The target is a flavin reductase like domain-containing protein from Actinomycetota.

Target sequence: MMPAQIEPATLRAAMSRFPTGVTVVTATGPAGPAGATANAVASLSLEPPLMLACLDLGSRTLVAVEHVGVFGINVLAADQAGLARRFSTKDPHPEKWDGVAWDERAGTPKIKGTLIWLACELRDVHDGGDHVIVTGRVLELDAGDGEPLLFHGGEYRGLLTG

Starting minibinder sequence: SGKKLNENELSRVVSEFMAELAKRLKAKGKFTAREIVRKANEMYLEMEKVVKRALETGNNEEERVVAELRAIFDRIAAQ

Co-folded model of the target and the binder:
Amino acid sequence: MMPAQIEPATLRAAMSRFPTGVTVVTATGPAGPAGATANAVASLSLEPPLMLACLDLGSRTLVAVEHVGVFGINVLAADQAGLARRFSTKDPHPEKWDGVAWDERAGTPKIKGTLIWLACELRDVHDGGDHVIVTGRVLELDAGDGEPLLFHGGEYRGLLTG
Amino acid sequence: SGKKLNENELSRVVSEFMAELAKRLKAKGKFTAREIVRKANEMYLEMEKVVKRALETGNNEEERVVAELRAIFDRIAAQ
């Protein structure tokens, strides 16, 4: 008798009820900037200062992270749903970056207007099934005063007030 | 065929090989995740040289370029 399996769609539907922030993980690849939308990101440790991010095992962004050894975590502001959608495609087109305001800082792309940006030195790459968990030591950060972009129910949302 | 691939189409082909490499090496069960990513990086760098040369020289016919990329994939996947 084979054990029961959780269908991917079932897990995705259940987890859509868990609200998250939204990030774009960036790295400077051999052919220019790379980036991928990620909501599986967390503050991992304060001493030493560590972050984690989950990236698709076959991701071009992940390869850029391994190649350069530094990655950016760009926590999106409430008005940046368009960037979240742009970087969520699996298509690695150079055109993903057309019209995106960014510059190089601390060895990694920094997207302008984000709520938080962190530059991380790659530390470990852990198995995560169809993903990996990358960990990184925070080298530099910049944090603004804006409101967060949220992901919930399969939709990009703002923080409700009141 | 005689179809020529543009930069975006070539980028997609490379990404498909990267996803296939990750899947195949994962299935072998003898590589750490970091080793898989490092092999993908090695393959990517080699493939990008082929892509850059093909675009620069106009020798970007689909069958020829894909055959070169597959040769790289086959060698690295066999390691």

Every structure and every effect on binding here is computed by a prediction model, not measured.

## Step 1: V14Y + N41Q

Binder V14 grazes target R60, while N41 rests on target V63 and hydrogen-bonds to H67. What happens when V14Y + N41Q enlarges both?

The variant scores below the start, which remains the running best. Y14 packs against R60 and Q41 keeps the old contacts, but binder L45 loses H67. The extra bulk may disturb the fit, though neither mutation is tested alone.

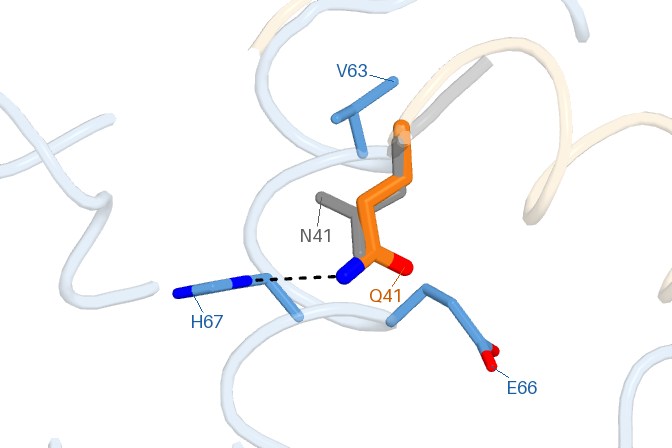
N41Q beside target V63, E66 and H67, with the old side chain gray, the new one orange and target residues blue. Here and below, any dashes link polar atoms that lie close in one sampled model; the description keeps to bonds found in a majority of the models.

## Step 2: V37L

Binder V37, on the second helix, sits against target L62 and E66. How much can one extra carbon, V37L, matter?

The predicted effect is strongly negative. L37 touches the same residues, while neighboring binder R38 stops packing against E66. Leucine's longer, differently branched shape probably fits this spot poorly.

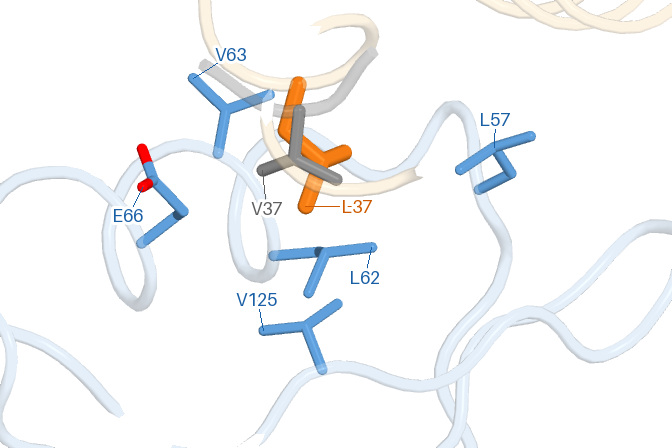
V37L among target L57, L62, V63, E66 and V125.

## Step 3: S15F + M18W

On the binder's first helix, S15 brushes target R60, and M18 lies against R60 and V63. How do two aromatic rings, S15F + M18W, fare?

Predicted affinity falls. F15 contacts target G58 and R60; W18 contacts G58 and V63 and hydrogen-bonds to the L57 backbone. Binder N41 loses its V63 contact and H67 hydrogen bond, suggesting that the rings displace the second helix.

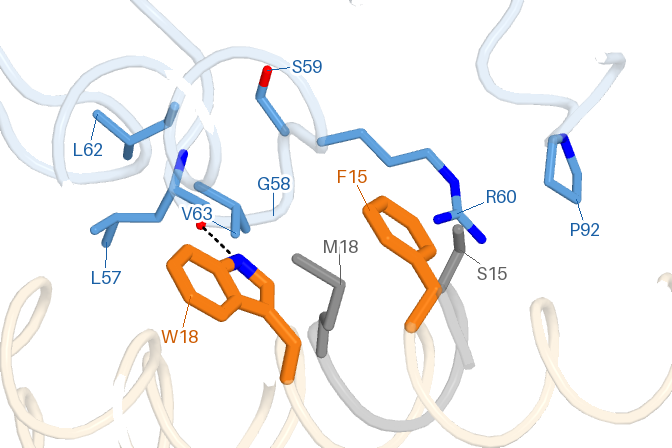
S15F + M18W near target L57, G58, R60 and V63.

## Step 4: S11Y

Binder S11 hydrogen-bonds to target R60. What if S11Y puts its hydroxyl on the end of a ring?

The mutation is predicted to be deleterious. Y11 trades that bond for packing against target P92, and distant binder residues Y44 and L45 lose contacts. The ring may shift how the whole binder sits.

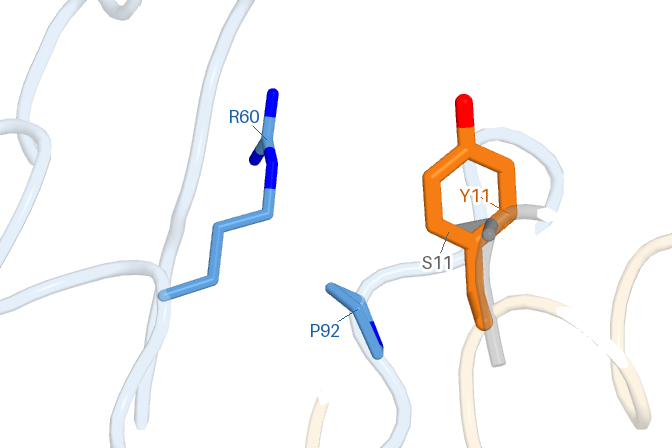
S11Y with target R60 and P92.

## Step 5: R12Y

Binder R12 forms a salt bridge with target D91. What does removing its charge with R12Y do?

The design scores level with the running best. Y12 only grazes target K90, so the bridge appears to contribute little.

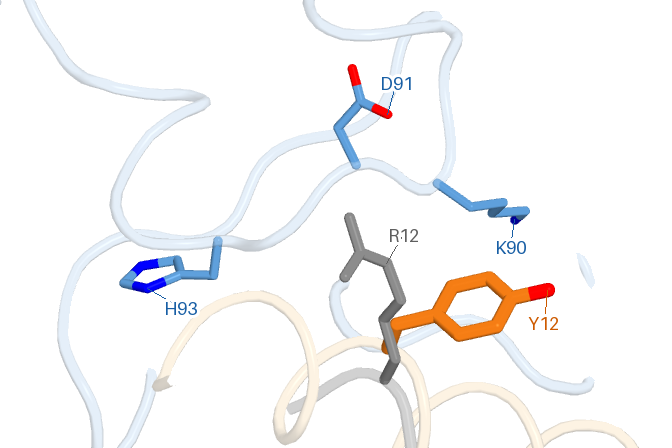
R12Y beside target K90, D91 and H93.

## Step 6: S15I + R38H

Binder S15 skims target R60, while R38 packs against target E66 and pairs with its charge. Where does S15I + R38H land?

It scores far below the running best. I15 rests on R60 and binder K26 gains a hydrogen bond to the target's G129 backbone, but H38 hardly reaches E66. Bulk at 15 or a ring at 38 could be responsible.

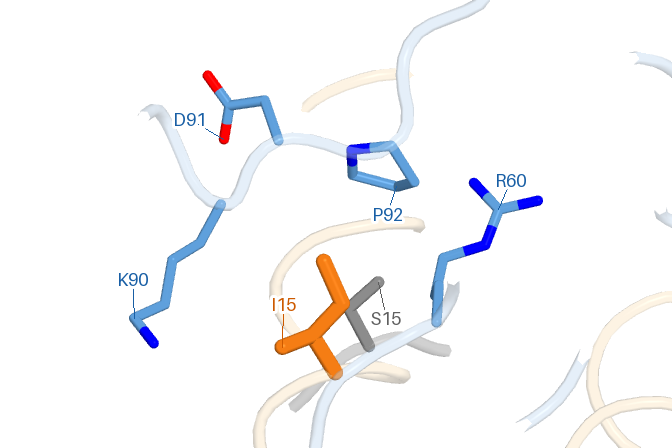
S15I with target R60, K90, D91 and P92.

## Step 7: M18Q

Binder M18 leans on target R60 and V63. What follows when M18Q makes it polar?

The mutation is predicted to be neutral. Q18 makes only glancing contact with target G58, S59, R60 and V63, so methionine's packing seems dispensable.

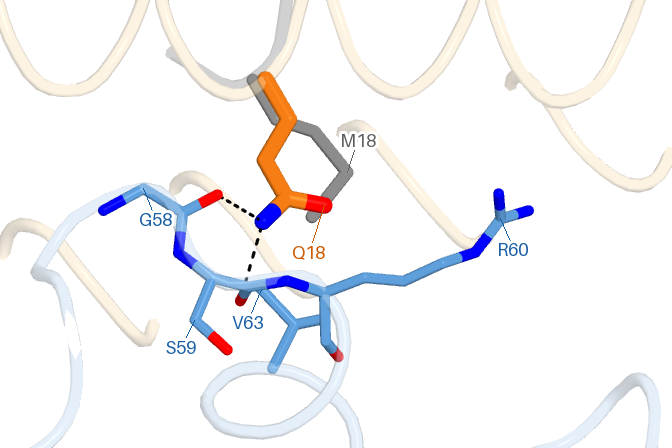
M18Q near target G58, S59, R60 and V63.

## Step 8: N41V

Binder N41 contacts target V63 and H67, hydrogen-bonding to the latter. What comes of N41V, whose side chain cannot make that bond?

Predicted affinity rises, and this variant becomes the running best. V41 packs against V63, E66 and H67. A compact nonpolar group probably suits this face of the target helix better than an amide, which must shed water to bind.

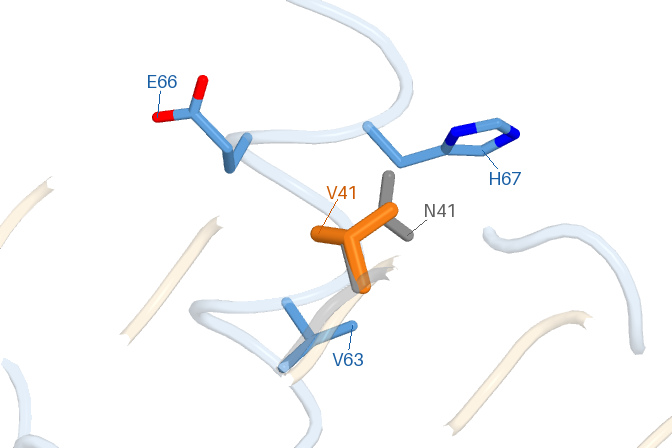
N41V against target V63, E66 and H67.

## Step 9: R34H + V37I

Binder R34 touches target V125 and forms a salt bridge with E66; V37 touches target L62 and E66. With V41 in place, how does R34H + V37I compare?

The predicted effect is negative. H34 keeps V125 and hydrogen-bonds to E66, while I37 adds target L57 and V132. As with V37L, binder R38 loses its E66 packing, hinting at crowding around 37, although H34 may share the blame.

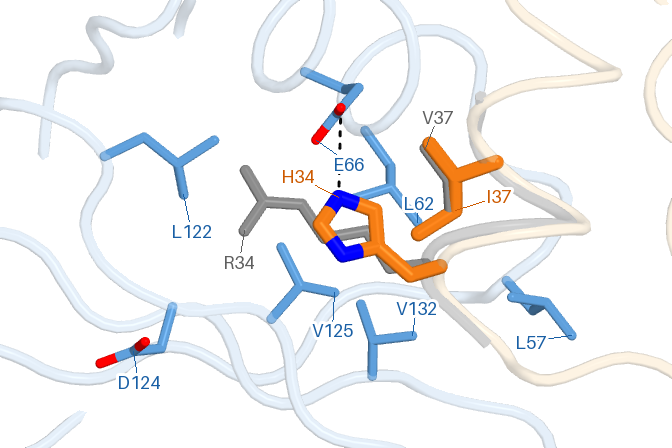
R34H + V37I among target L57, L62, E66, V125 and V132.

## Step 10: L45I

Binder L45 lies against target P30 and H67. Does moving its branch point with L45I matter?

Predicted affinity holds steady. I45 barely reaches either residue, which suggests that close packing here is optional.

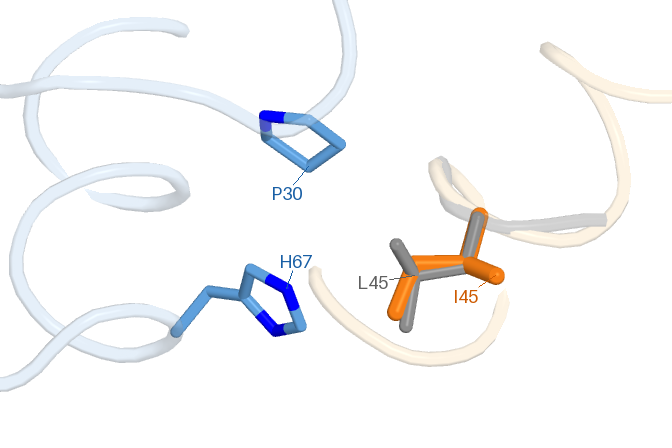
L45I beside target P30 and H67.

## Step 11: R38K + L45F

Binder R38 pairs with target E66, and L45 meets target P30 and H67. What of R38K + L45F, which keeps one positive and the other hydrophobic?

The pair is predicted to be neutral. K38 touches E66 without a salt bridge, and F45 keeps both of leucine's partners. Contacts gained and lost elsewhere may cancel.

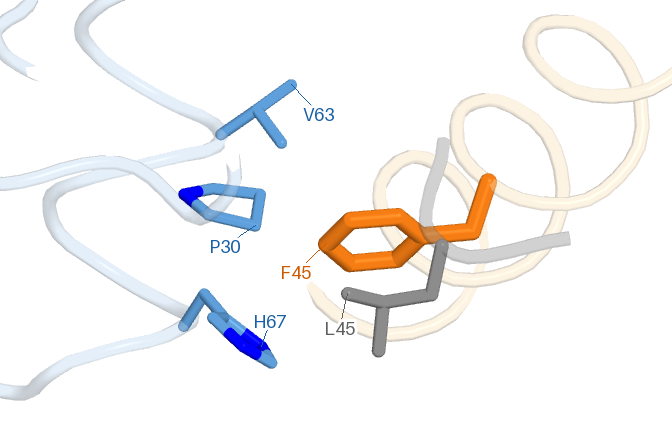
L45F with target P30, V63 and H67.

## Step 12: R34K + R38F

Binder R34 and R38 both form salt bridges with target E66, and R34 also touches target V125. How does R34K + R38F fare?

It scores below the running best. K34 loses V125 and only brushes E66, while F38 packs against E66. Both bridges vanish, but lost packing at 34 or a ring at 38 could also explain the result.

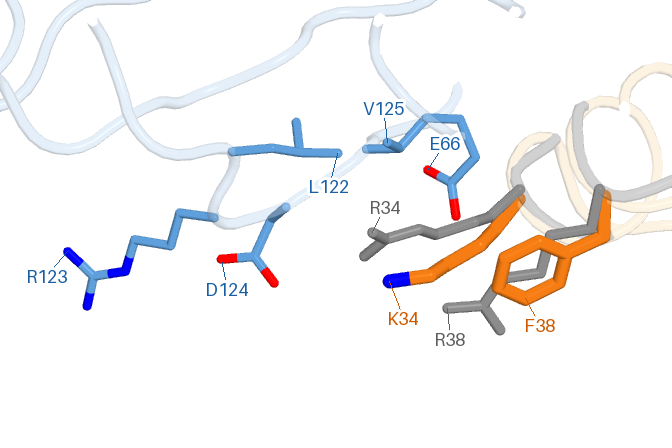
R34K + R38F near target E66 and V125.

## Step 13: S11D + A40R

Binder S11 hydrogen-bonds to target R60, and A40 scarcely meets target V63. What do two new charges, S11D + A40R, bring?

Predicted affinity is essentially unchanged. D11 forms a salt bridge with R60, touches target P92 and hydrogen-bonds to the H93 backbone. R40 packs against V63 and bonds to the backbone of target L57, G58 and S59. The cost of stripping water from these charges may offset their new bonds.

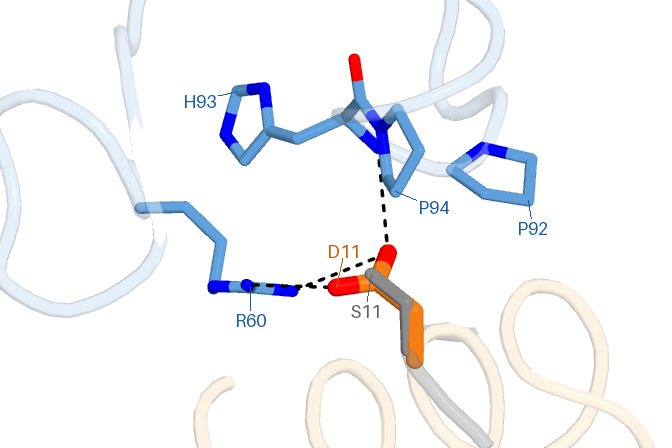
S11D with target R60, P92, H93 and P94.

## Step 14: L45H

Binder L45 still rests on target P30 and H67. What about a polar ring there, L45H?

Predicted affinity falls sharply. H45 hydrogen-bonds to H67 but leaves P30, while binder V41 loses H67 and Y44 loses P30. Those last two losses also accompany the neutral F45 variant, so histidine's polarity is the likelier problem.

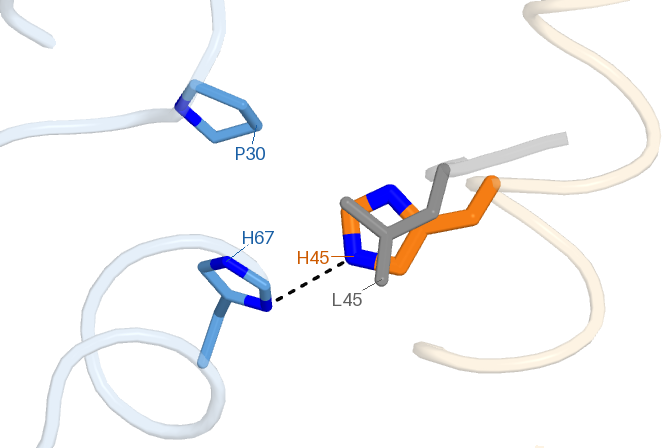
L45H beside target P30 and H67.

## Step 15: R34E + R38E

Binder R34 and R38 pair with target E66, with R34 also against target V125. What happens when R34E + R38E reverses both charges?

The variant scores about the same as the running best. Both glutamates sit near the like-charged E66, and the local contacts do not explain why this is tolerated. New packing of binder N8 and S11 against target P92 and P94 may compensate, but the bridges appear inessential.

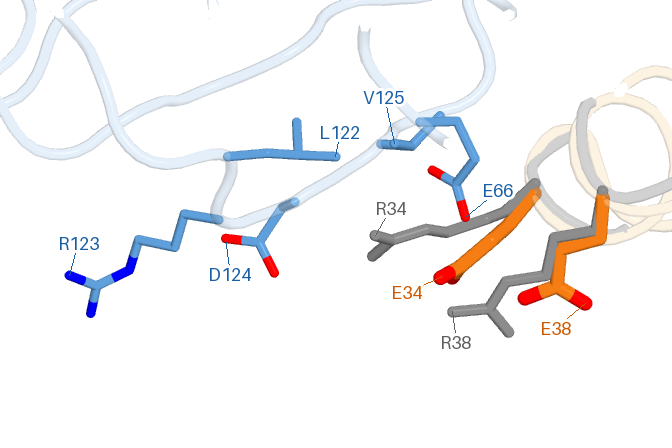
R34E + R38E near target E66, R123, D124 and V125.

## Step 16: V13I + Y44E

Binder V13 has no lasting target contact, whereas Y44 lies against target P30, R60 and V63. What does V13I + Y44E do?

The predicted effect is positive, and both mutations join N41V in the running best. I13 also lacks steady contact, while E44 keeps P30 and V63 and forms a salt bridge with R60. That charge pairing is a plausible cause, though neither mutation is isolated and contacts shift along the binder's first helix too.

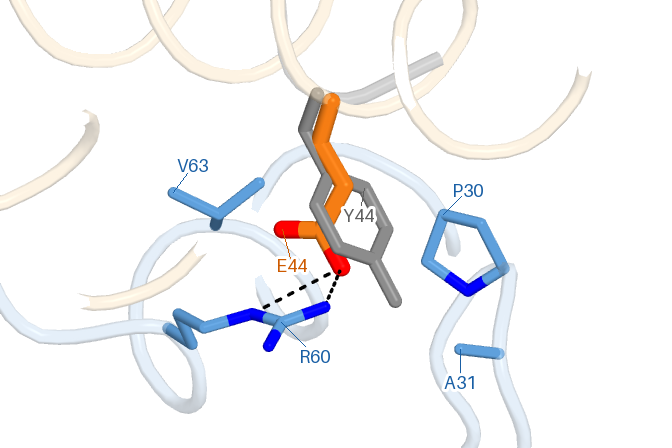
Y44E among target P30, A31, R60 and V63.

## Step 17: A19S

Binder A19 just brushes target G58. Does adding a hydroxyl with A19S make a difference?

It is predicted to be neutral. S19 likewise only brushes G58, probably too peripheral to matter, although binder M18 regains a contact with target V63.

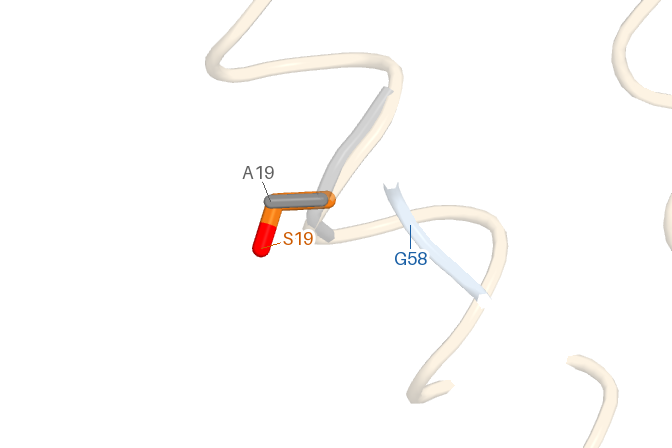
A19S beside target G58.

## Step 18: K26M + E44K

Binder K26 rests on target L57, while E44 touches target P30 and V63 and pairs with R60. Where does K26M + E44K land?

The pair is predicted to be strongly deleterious. M26 keeps L57, but K44 only grazes V63, and the first helix loses contacts with target P94 and R60. Placing a positive charge near R60 is the likelier cause, though K26M may contribute.

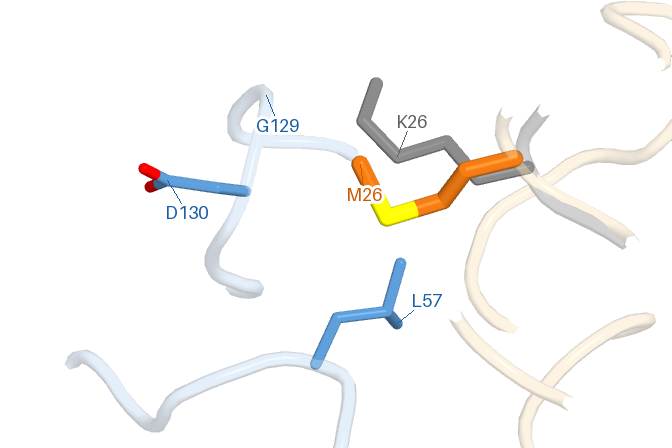
K26M near target L57, G129 and D130.

## What this target favors

The overall best comes from step 16. It carries V13I + N41V + Y44E and scores far above the start, with a confidently predicted interface.

Final sequence: SGKKLNENELSRIVSEFMAELAKRLKAKGKFTAREIVRKAVEMELEMEKVVKRALETGNNEEERVVAELRAIFDRIAAQ

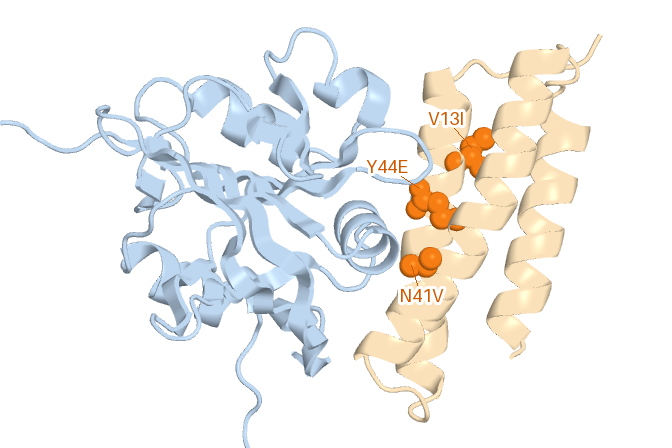
The final complex, with the target pale blue, the binder pale orange and side chains that differ from the start as orange spheres.

The predictions favor compact nonpolar side chains against the target helix bearing L62, V63, E66 and H67: valine at binder positions 37 and 41. Position 45, beside target P30, accepts leucine, isoleucine or phenylalanine. Around target R60, the favored design places glutamate at 44 and small polar residues at 11 and 15, while binder A22, K26 and I36 cover target L57. Salt bridges from binder positions 12, 34 and 38 appear replaceable, as does methionine at 18.

The predictions argue against leucine at 37, histidine at 45 and tyrosine at 11. With less certainty, since these come from paired mutations, they also disfavor bulk at 15, rings at 38 and a positive charge at 44. Matching size and polarity to each spot appears to matter more than adding contacts.